# Side-chain swaps in a minibinder against a thioesterase domain-containing protein

The target is a thioesterase domain-containing protein from candidate division MSBL1.

Target sequence: MDVCEVSEGTSKLRLPMLEEFQNRAGTMQGGLIAAFADCAGGIALRSLLKESETSATTNLDIKYIAPVKNEIFAYAEIVHKGKSTAVGEIDIKNKEGKLLAKITETFAILRKD

Starting minibinder: SNVRLEDFYNPATAIRIIEDVEREARRAGNLKALLLVELLKAIFRHVQRVGPSEDLYRAMHTVYRQIREALAQ

Here is the predicted structure of the unmutated complex.
Amino acid sequence: MDVCEVSEGTSKLRLPMLEEFQNRAGTMQGGLIAAFADCAGGIALRSLLKESETSATTNLDIKYIAPVKNEIFAYAEIVHKGKSTAVGEIDIKNKEGKLLAKITETFAILRKD
Amino acid sequence: SNVRLEDFYNPATAIRIIEDVEREARRAGNLKALLLVELLKAIFRHVQRVGPSEDLYRAMHTVYRQIREALAQ
Repeated sequence: MDVCEVSEGTSKLRLPMLEEFQNRAGTMQGGLIAAFADCAGGIALRSLLKESETSATTNLDIKYIAPVKNEIFAYAEIVHKGKSTAVGEIDIKNKEGKLLAKITETFAILRKD
Repeated sequence: SNVRLEDFYNPATAIRIIEDVEREARRAGNLKALLLVELLKAIFRHVQRVGPSEDLYRAMHTVYRQIREALAQ
């Protein structure tokens, strides 16, 4: 897994297709796609947080649009950030830019003691 | 260091594995390994939400091996 870009509230990640990531149909397992999107959203939010702050995902909604048969890219954007909550949107695309899944995610923002 | 696939079936064992490999990656200052630890954590959180999945345990074990490979470089 590679971080391609991180900027103000955005991230782009890449996940390779490995044989071990496939279900019996030869497509990437949906739970792994969701976990990958969660990573991208978390990294995007991390770029907006102070060192004294951490975050936790409180909700993740994923829409599976098309089967994943090869490497994927996650494009994450924080679309709302308050003091204690944030909302992110993540698109999962193949290298040709075809949309394969769409995620909405919410976070709690926590202060370290 | 001989972590098997079935070691991830038990949540307490999985937590110890994740914590140990994260500590090792931080001590090494290995950014690639730390990134893969975040994926491993995200898969584990998903398993906890949706329940047991052989495919997800296999993905966890595969990501764990990639962390070990990154740390060995």

All structures and effects on binding described here come from computation, not experiment.

## Trial 1: L36A/E38D

L36A/E38D is predicted to be harmless. Binder Leu36 only grazes target Met1, and alanine makes no lasting contact. Either acid at position 38 just brushes target Cys39. Both positions seem peripheral enough to tolerate shortening, and the starting design remains the running best.

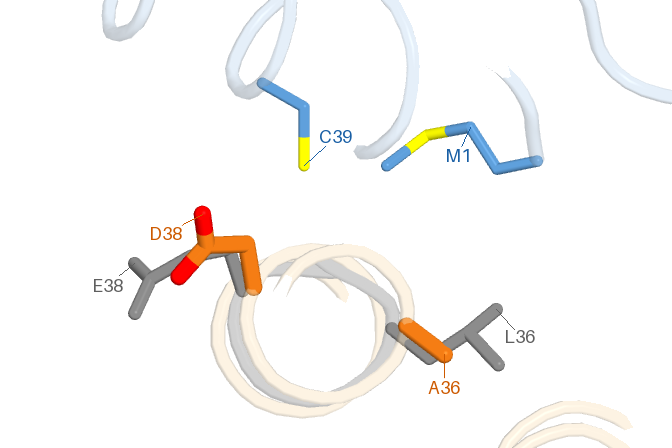
E38D and L36A near target Met1 and Cys39, with old side chains in gray, new ones in orange and target residues in blue. Throughout, dashed lines are the polar contacts of just the one model drawn; a bond that most other predictions lack is treated as absent in the text.

## Trial 2: R58Y/A59S

With R58Y/A59S, predicted binding is reduced. Binder Tyr58 rests against target Glu20, which arginine only skimmed, but gives up a positive charge beside that acid. Ser59 brings a hydroxyl near the target's hydrophobic Phe21 and Leu32. Either mismatch could explain the decline, and neither swap is kept.

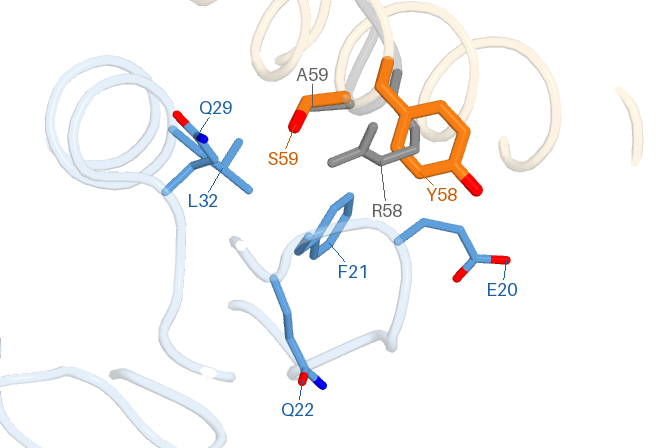
A59S and R58Y with target Glu20, Phe21, Gln22, Gln29 and Leu32.

## Trial 3: A42G/I43D

A42G/I43D underperforms badly in silico, yielding no reliable binding arrangement. In the running best, binder Ala42 and Ile43 cover target Ala35, and Ile43 also meets target Leu32. Glycine may loosen the helix, while aspartate would put a charge on a nonpolar patch.

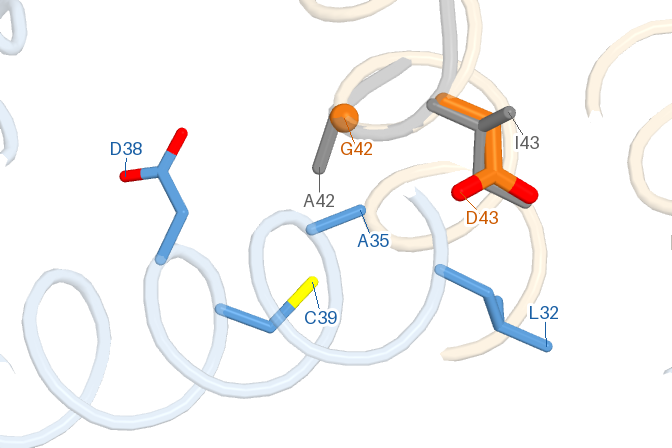
I43D and A42G laid onto the earlier pose, with target Leu32, Ala35, Asp38 and Cys39.

## Trial 4: E38I/T62M

E38I/T62M is predicted to be very harmful, and its placement on the target is uncertain. Binder Glu38 has little contact to lose, whereas Thr62 sits against target Glu20 and Phe21. A long methionine may not fit there, although the isoleucine cannot be cleared of blame.

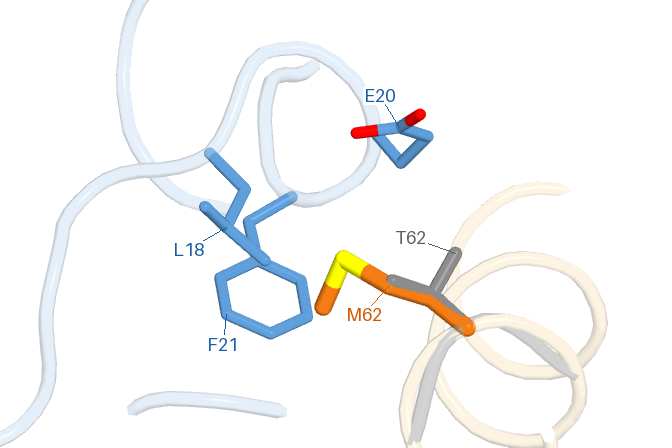
T62M laid onto the earlier pose, with target Leu18, Glu20 and Phe21.

## Trial 5: L39F/H46T

L39F/H46T is predicted to improve binding and becomes the running best. In the binder's third helix, Leu39 contacts target Met1, Ala35 and Cys39. Phenylalanine retains these and also reaches target Leu15, Leu32 and Phe36, suggesting that its ring fills a hydrophobic pocket more completely. Binder Thr46 lies on target Gly31, as histidine did.

Elsewhere, binder Lys32 gains a salt bridge to target Asp2, binder Leu56 meets target Leu32, and binder Arg58 hydrogen-bonds to the backbone of target Glu20. Phe39 is the likelier source of the gain, but its effect is not isolated.

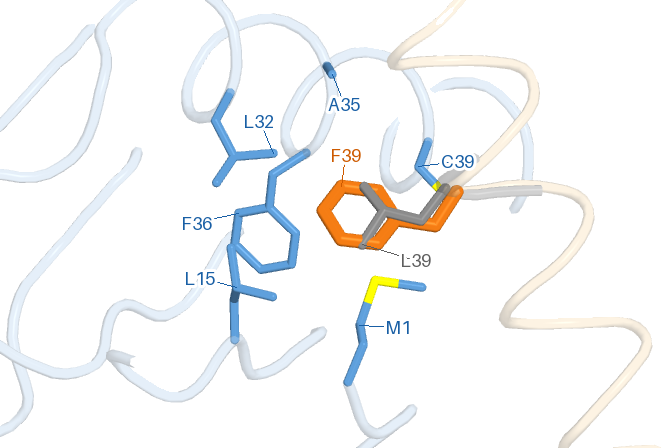
L39F among target Met1, Leu15, Leu32, Ala35, Phe36 and Cys39.

## Trial 6: L56K/A59K

Predicted binding is sharply reduced by L56K/A59K. Leu56 and Ala59, in the binder's fourth helix, together cover target Phe21, Gly31 and Leu32. The variant docks differently, with Lys56 free of the target and Lys59 grazing target Cys4 and Val6. Long, charged side chains probably cannot be buried at the original site.

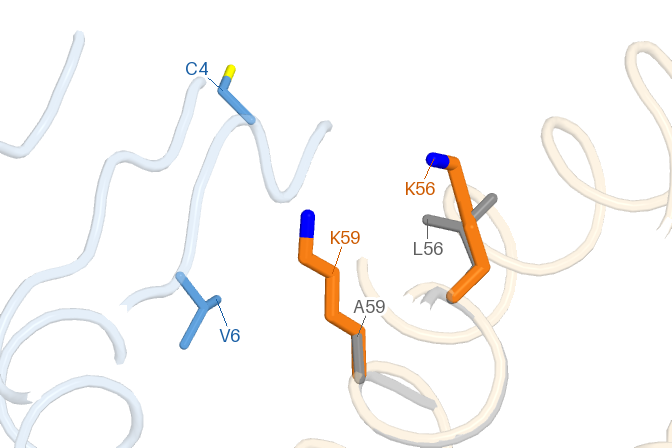
A59K and L56K near target Cys4 and Val6, with the old binder laid onto the new pose.

## Trial 7: L35M/A42L

L35M/A42L is predicted to impair binding severely. Binder Leu35 lies across target Met1, Asp2 and Val3, of which methionine retains only Val3. Binder Leu42 contacts target Asp38 and Cys39 in place of Ala35. The binder shifts, and its Ile43 also leaves target Ala35, as though the added bulk pries the helices apart.

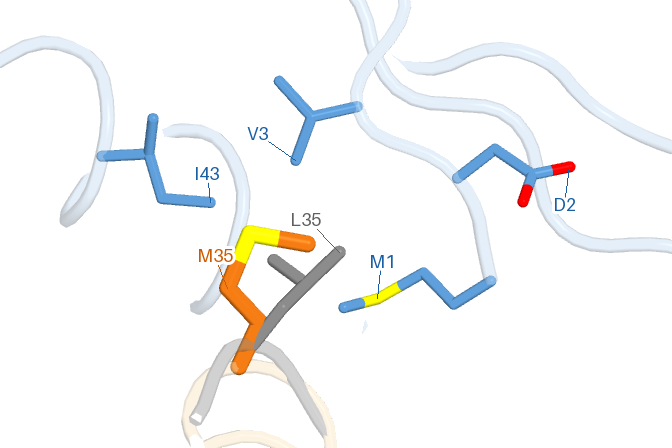
L35M with target Met1, Asp2, Val3 and Ile43.

## Trial 8: K32E/D55E

K32E/D55E leaves predicted binding essentially unchanged, and the running best stands. Binder Glu32 loses lysine's salt bridge to target Asp2 and its hydrogen bond to the Met1 backbone. Binder Glu55 still leans on target Gln29, without aspartate's backbone hydrogen bond. Binder Arg58 also loses its bonds to the target backbone, so these polar links appear individually dispensable.

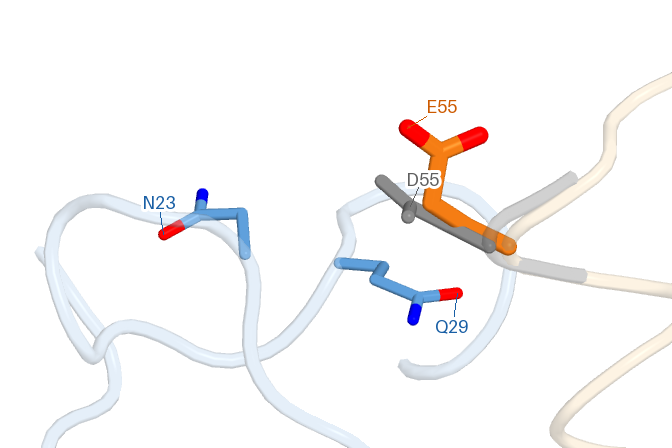
D55E beside target Asn23 and Gln29.

## Trial 9: A42M/R49F

A42M/R49F falls far short of the running best in silico. Binder Met42 extends beyond target Ala35 to Asp38 and Cys39, but neighboring Ile43 loses its hold on Ala35, again suggesting crowding. Binder Phe49 finds no stable partner, where arginine lightly touched target Asp38 and Leu60.

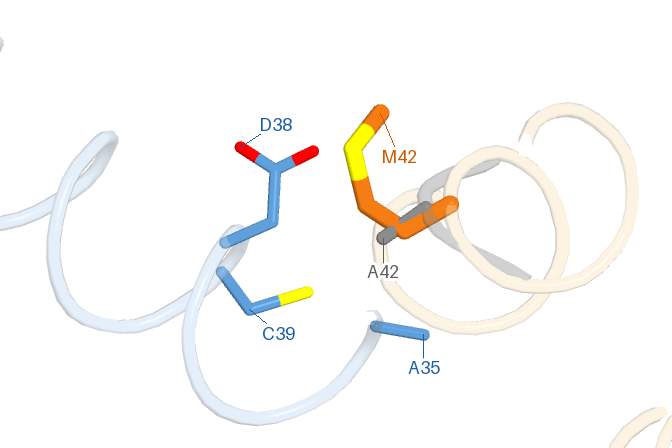
A42M with target Ala35, Asp38 and Cys39.

## Trial 10: A42P/R58L

A42P/R58L is predicted to be strongly harmful. Binder Pro42 adds contact with target Asp38 and Cys39, but proline lacks the backbone NH that a helix needs and may distort it. Binder Leu58 stays against target Glu20 yet cannot make arginine's hydrogen bonds to the Glu20 and Gln22 backbone.

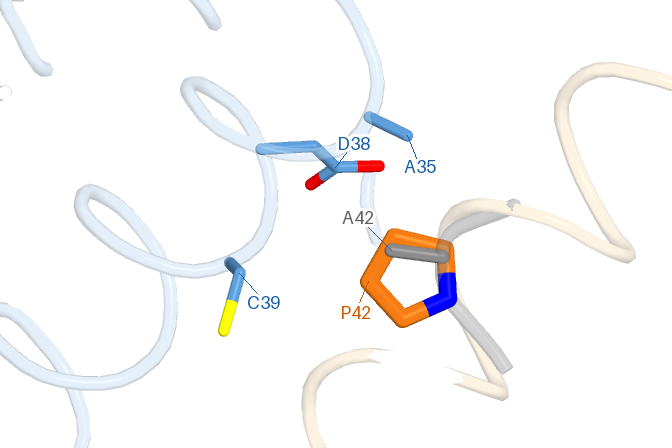
A42P with target Ala35, Asp38 and Cys39.

## Trial 11: R45Q/R58Y

R45Q/R58Y underperforms in silico. Neutral Gln45 loses the binder's salt bridge to target Asp38, although binder Arg49 takes over that pairing. Tyr58 keeps contact with target Glu20 but forfeits the hydrogen bonds to the target backbone. Removing positive charge beside these acids is a plausible cost.

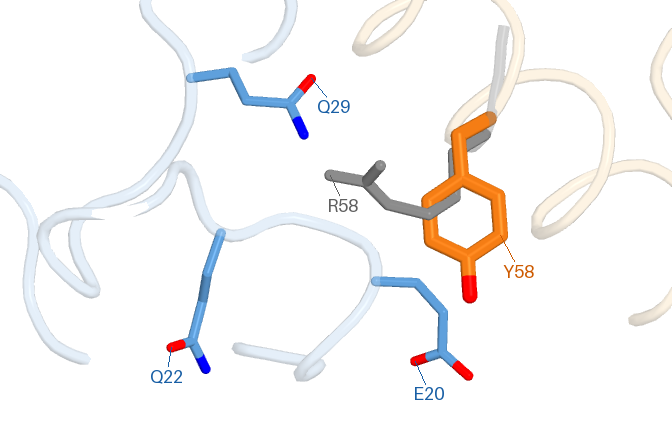
R58Y with target Glu20, Gln22 and Gln29.

## Trial 12: L56Y/T62N

Under L56Y/T62N, predicted binding is greatly reduced. Binder Tyr56 retains target Gly31 and Leu32, adds Gln29 and hydrogen-bonds to the Gly31 backbone. However, Asn62, lacking threonine's methyl group, loses target Phe21, and binder Leu35 leaves target Met1 and Asp2. The new contacts may come at the expense of overall fit.

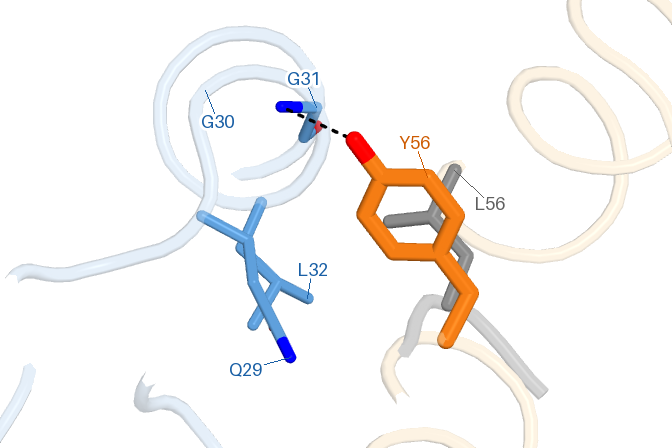
L56Y with target Gln29, Gly30, Gly31 and Leu32.

## Trial 13: D55L/L56V

D55L/L56V is predicted to impair binding substantially. Binder Leu55 spreads over the target's polar Gln22, Asn23 and Gln29, without the former backbone hydrogen bond. Val56 loses target Gly31 and Leu32 and only skims Gln29. The shorter side chain probably leaves that hydrophobic patch poorly covered.

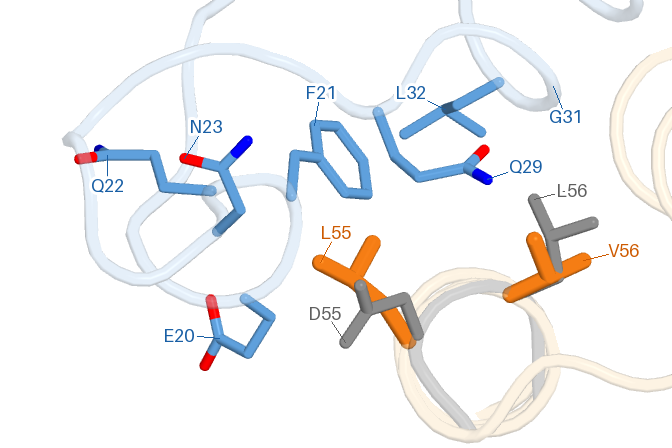
D55L and L56V with target Glu20, Phe21, Gln22, Asn23, Gln29, Gly31 and Leu32.

## Trial 14: F39M/A59F

F39M/A59F underperforms by a wide margin in silico, with no dependable pose. Methionine removes the binder's ring from the pocket around target Leu15 and Phe36. Phenylalanine at position 59 may be too large where alanine already meets target Phe21 and Leu32.

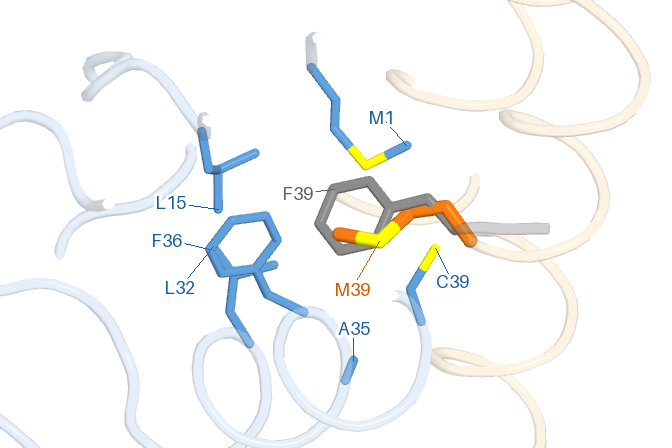
F39M with target Met1, Leu15, Leu32, Ala35, Phe36 and Cys39.

## Trial 15: Y9K/T46Q

Y9K/T46Q is predicted to be helpful and becomes the running best. Position 9, in the binder's first helix, has no persistent target contact as either residue. Binder Gln46 reaches past target Gly31 to Ala34 and Ala35, whose small size seems to leave room for a longer side chain. Binder Ala42 and Leu56 gain contact with target Asp38 and Gln29, respectively, while binder Leu35 leaves target Asp2 and binder Asp55 loses its backbone hydrogen bond. The contacts point to Gln46, though Lys9 could contribute indirectly.

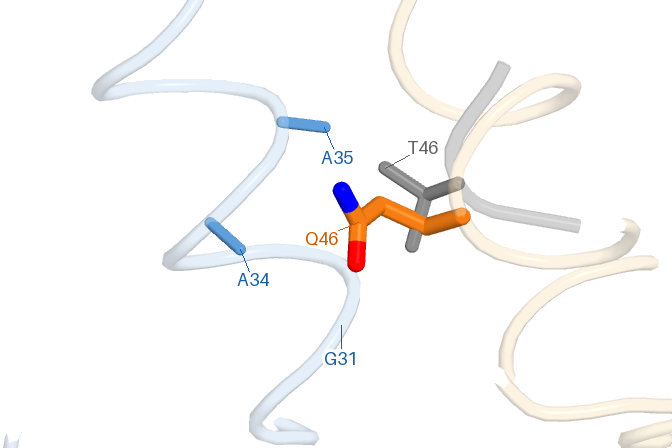
T46Q with target Gly31, Ala34 and Ala35.

## Trial 16: A59L/Q66R

For A59L/Q66R, predicted binding is reduced. Binder Leu59 adds target Gln29 to alanine's contacts, and Arg66 forms a salt bridge with target Glu20, where glutamine only brushed Leu18. Yet binder Gln46 loses target Gly31, and binder Leu56 loses target Gln29 and Leu32. The larger residue at 59 may be displacing them.

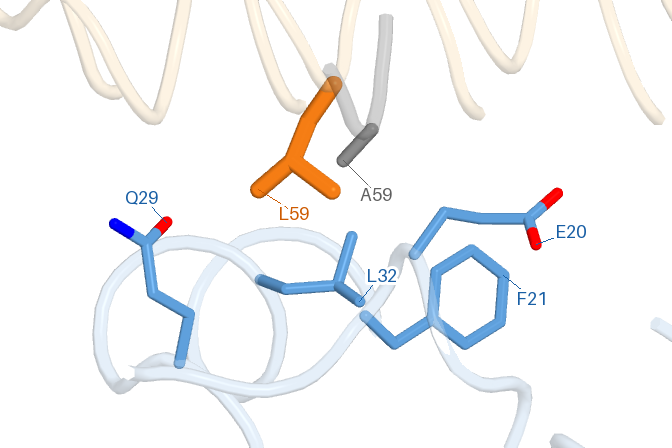
A59L with target Glu20, Phe21, Gln29 and Leu32.

## Trial 17: F39I/Q46I

F39I/Q46I is predicted to be highly harmful, and no trustworthy pose emerges. Isoleucine branches close to the backbone, so it may lack the reach of binder Phe39 into its pocket and of binder Gln46 across target Gly31, Ala34 and Ala35.

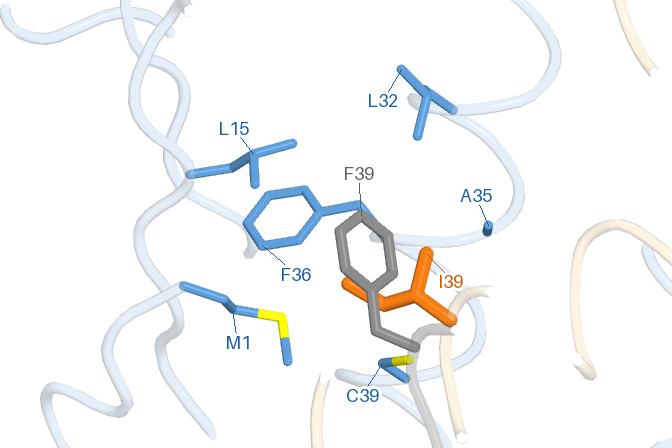
F39I with target Met1, Leu15, Leu32, Ala35, Phe36 and Cys39.

## The final design

The best design overall, from trial 15, carries Y9K/L39F/H46Q. It far outperforms the start in silico, and its interface is predicted with confidence.

Final sequence: SNVRLEDFKNPATAIRIIEDVEREARRAGNLKALLLVEFLKAIFRQVQRVGPSEDLYRAMHTVYRQIREALAQ

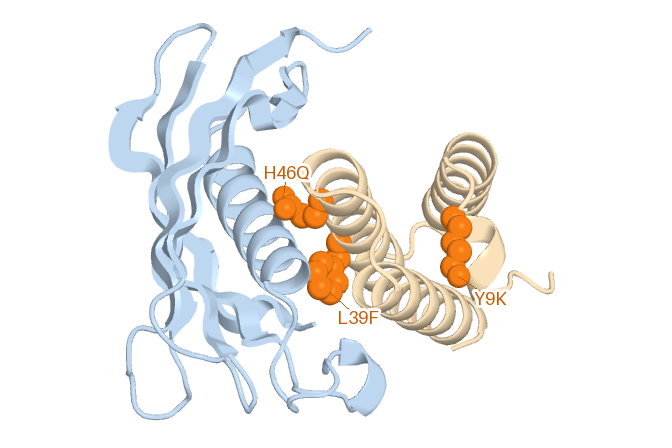
The final complex, with the target in pale blue, the binder in pale orange and side chains that differ from the start as orange spheres.

## What this target wants from a binder

The predictions favor close hydrophobic packing by the binder's third and fourth helices, although paired swaps make each single-position preference an inference.

On the third helix, phenylalanine at 39 suits the pocket formed by target Met1, Leu15, Leu32, Ala35, Phe36 and Cys39. Binder Leu35 covers target Met1 and Val3, while binder Ala42 and Ile43 close over target Ala35. Glutamine at 46 spans target Gly31, Ala34 and Ala35. On the fourth helix, binder Leu56, Ala59, Thr62 and Val63 together cover target Phe21, Gly31 and Leu32.

At the edges, the predictions favor arginine at binder position 45 for target Asp38, and at 58 and 65 for target Glu20. Binder positions 32, 36, 38 and 55 accept some change.

They disfavor replacing the small alanines at binder positions 42 and 59, putting charge at 43, 56 or 59, and altering the fit of Leu56 or Thr62. New local contacts are a poor bargain when neighboring residues lose their packing.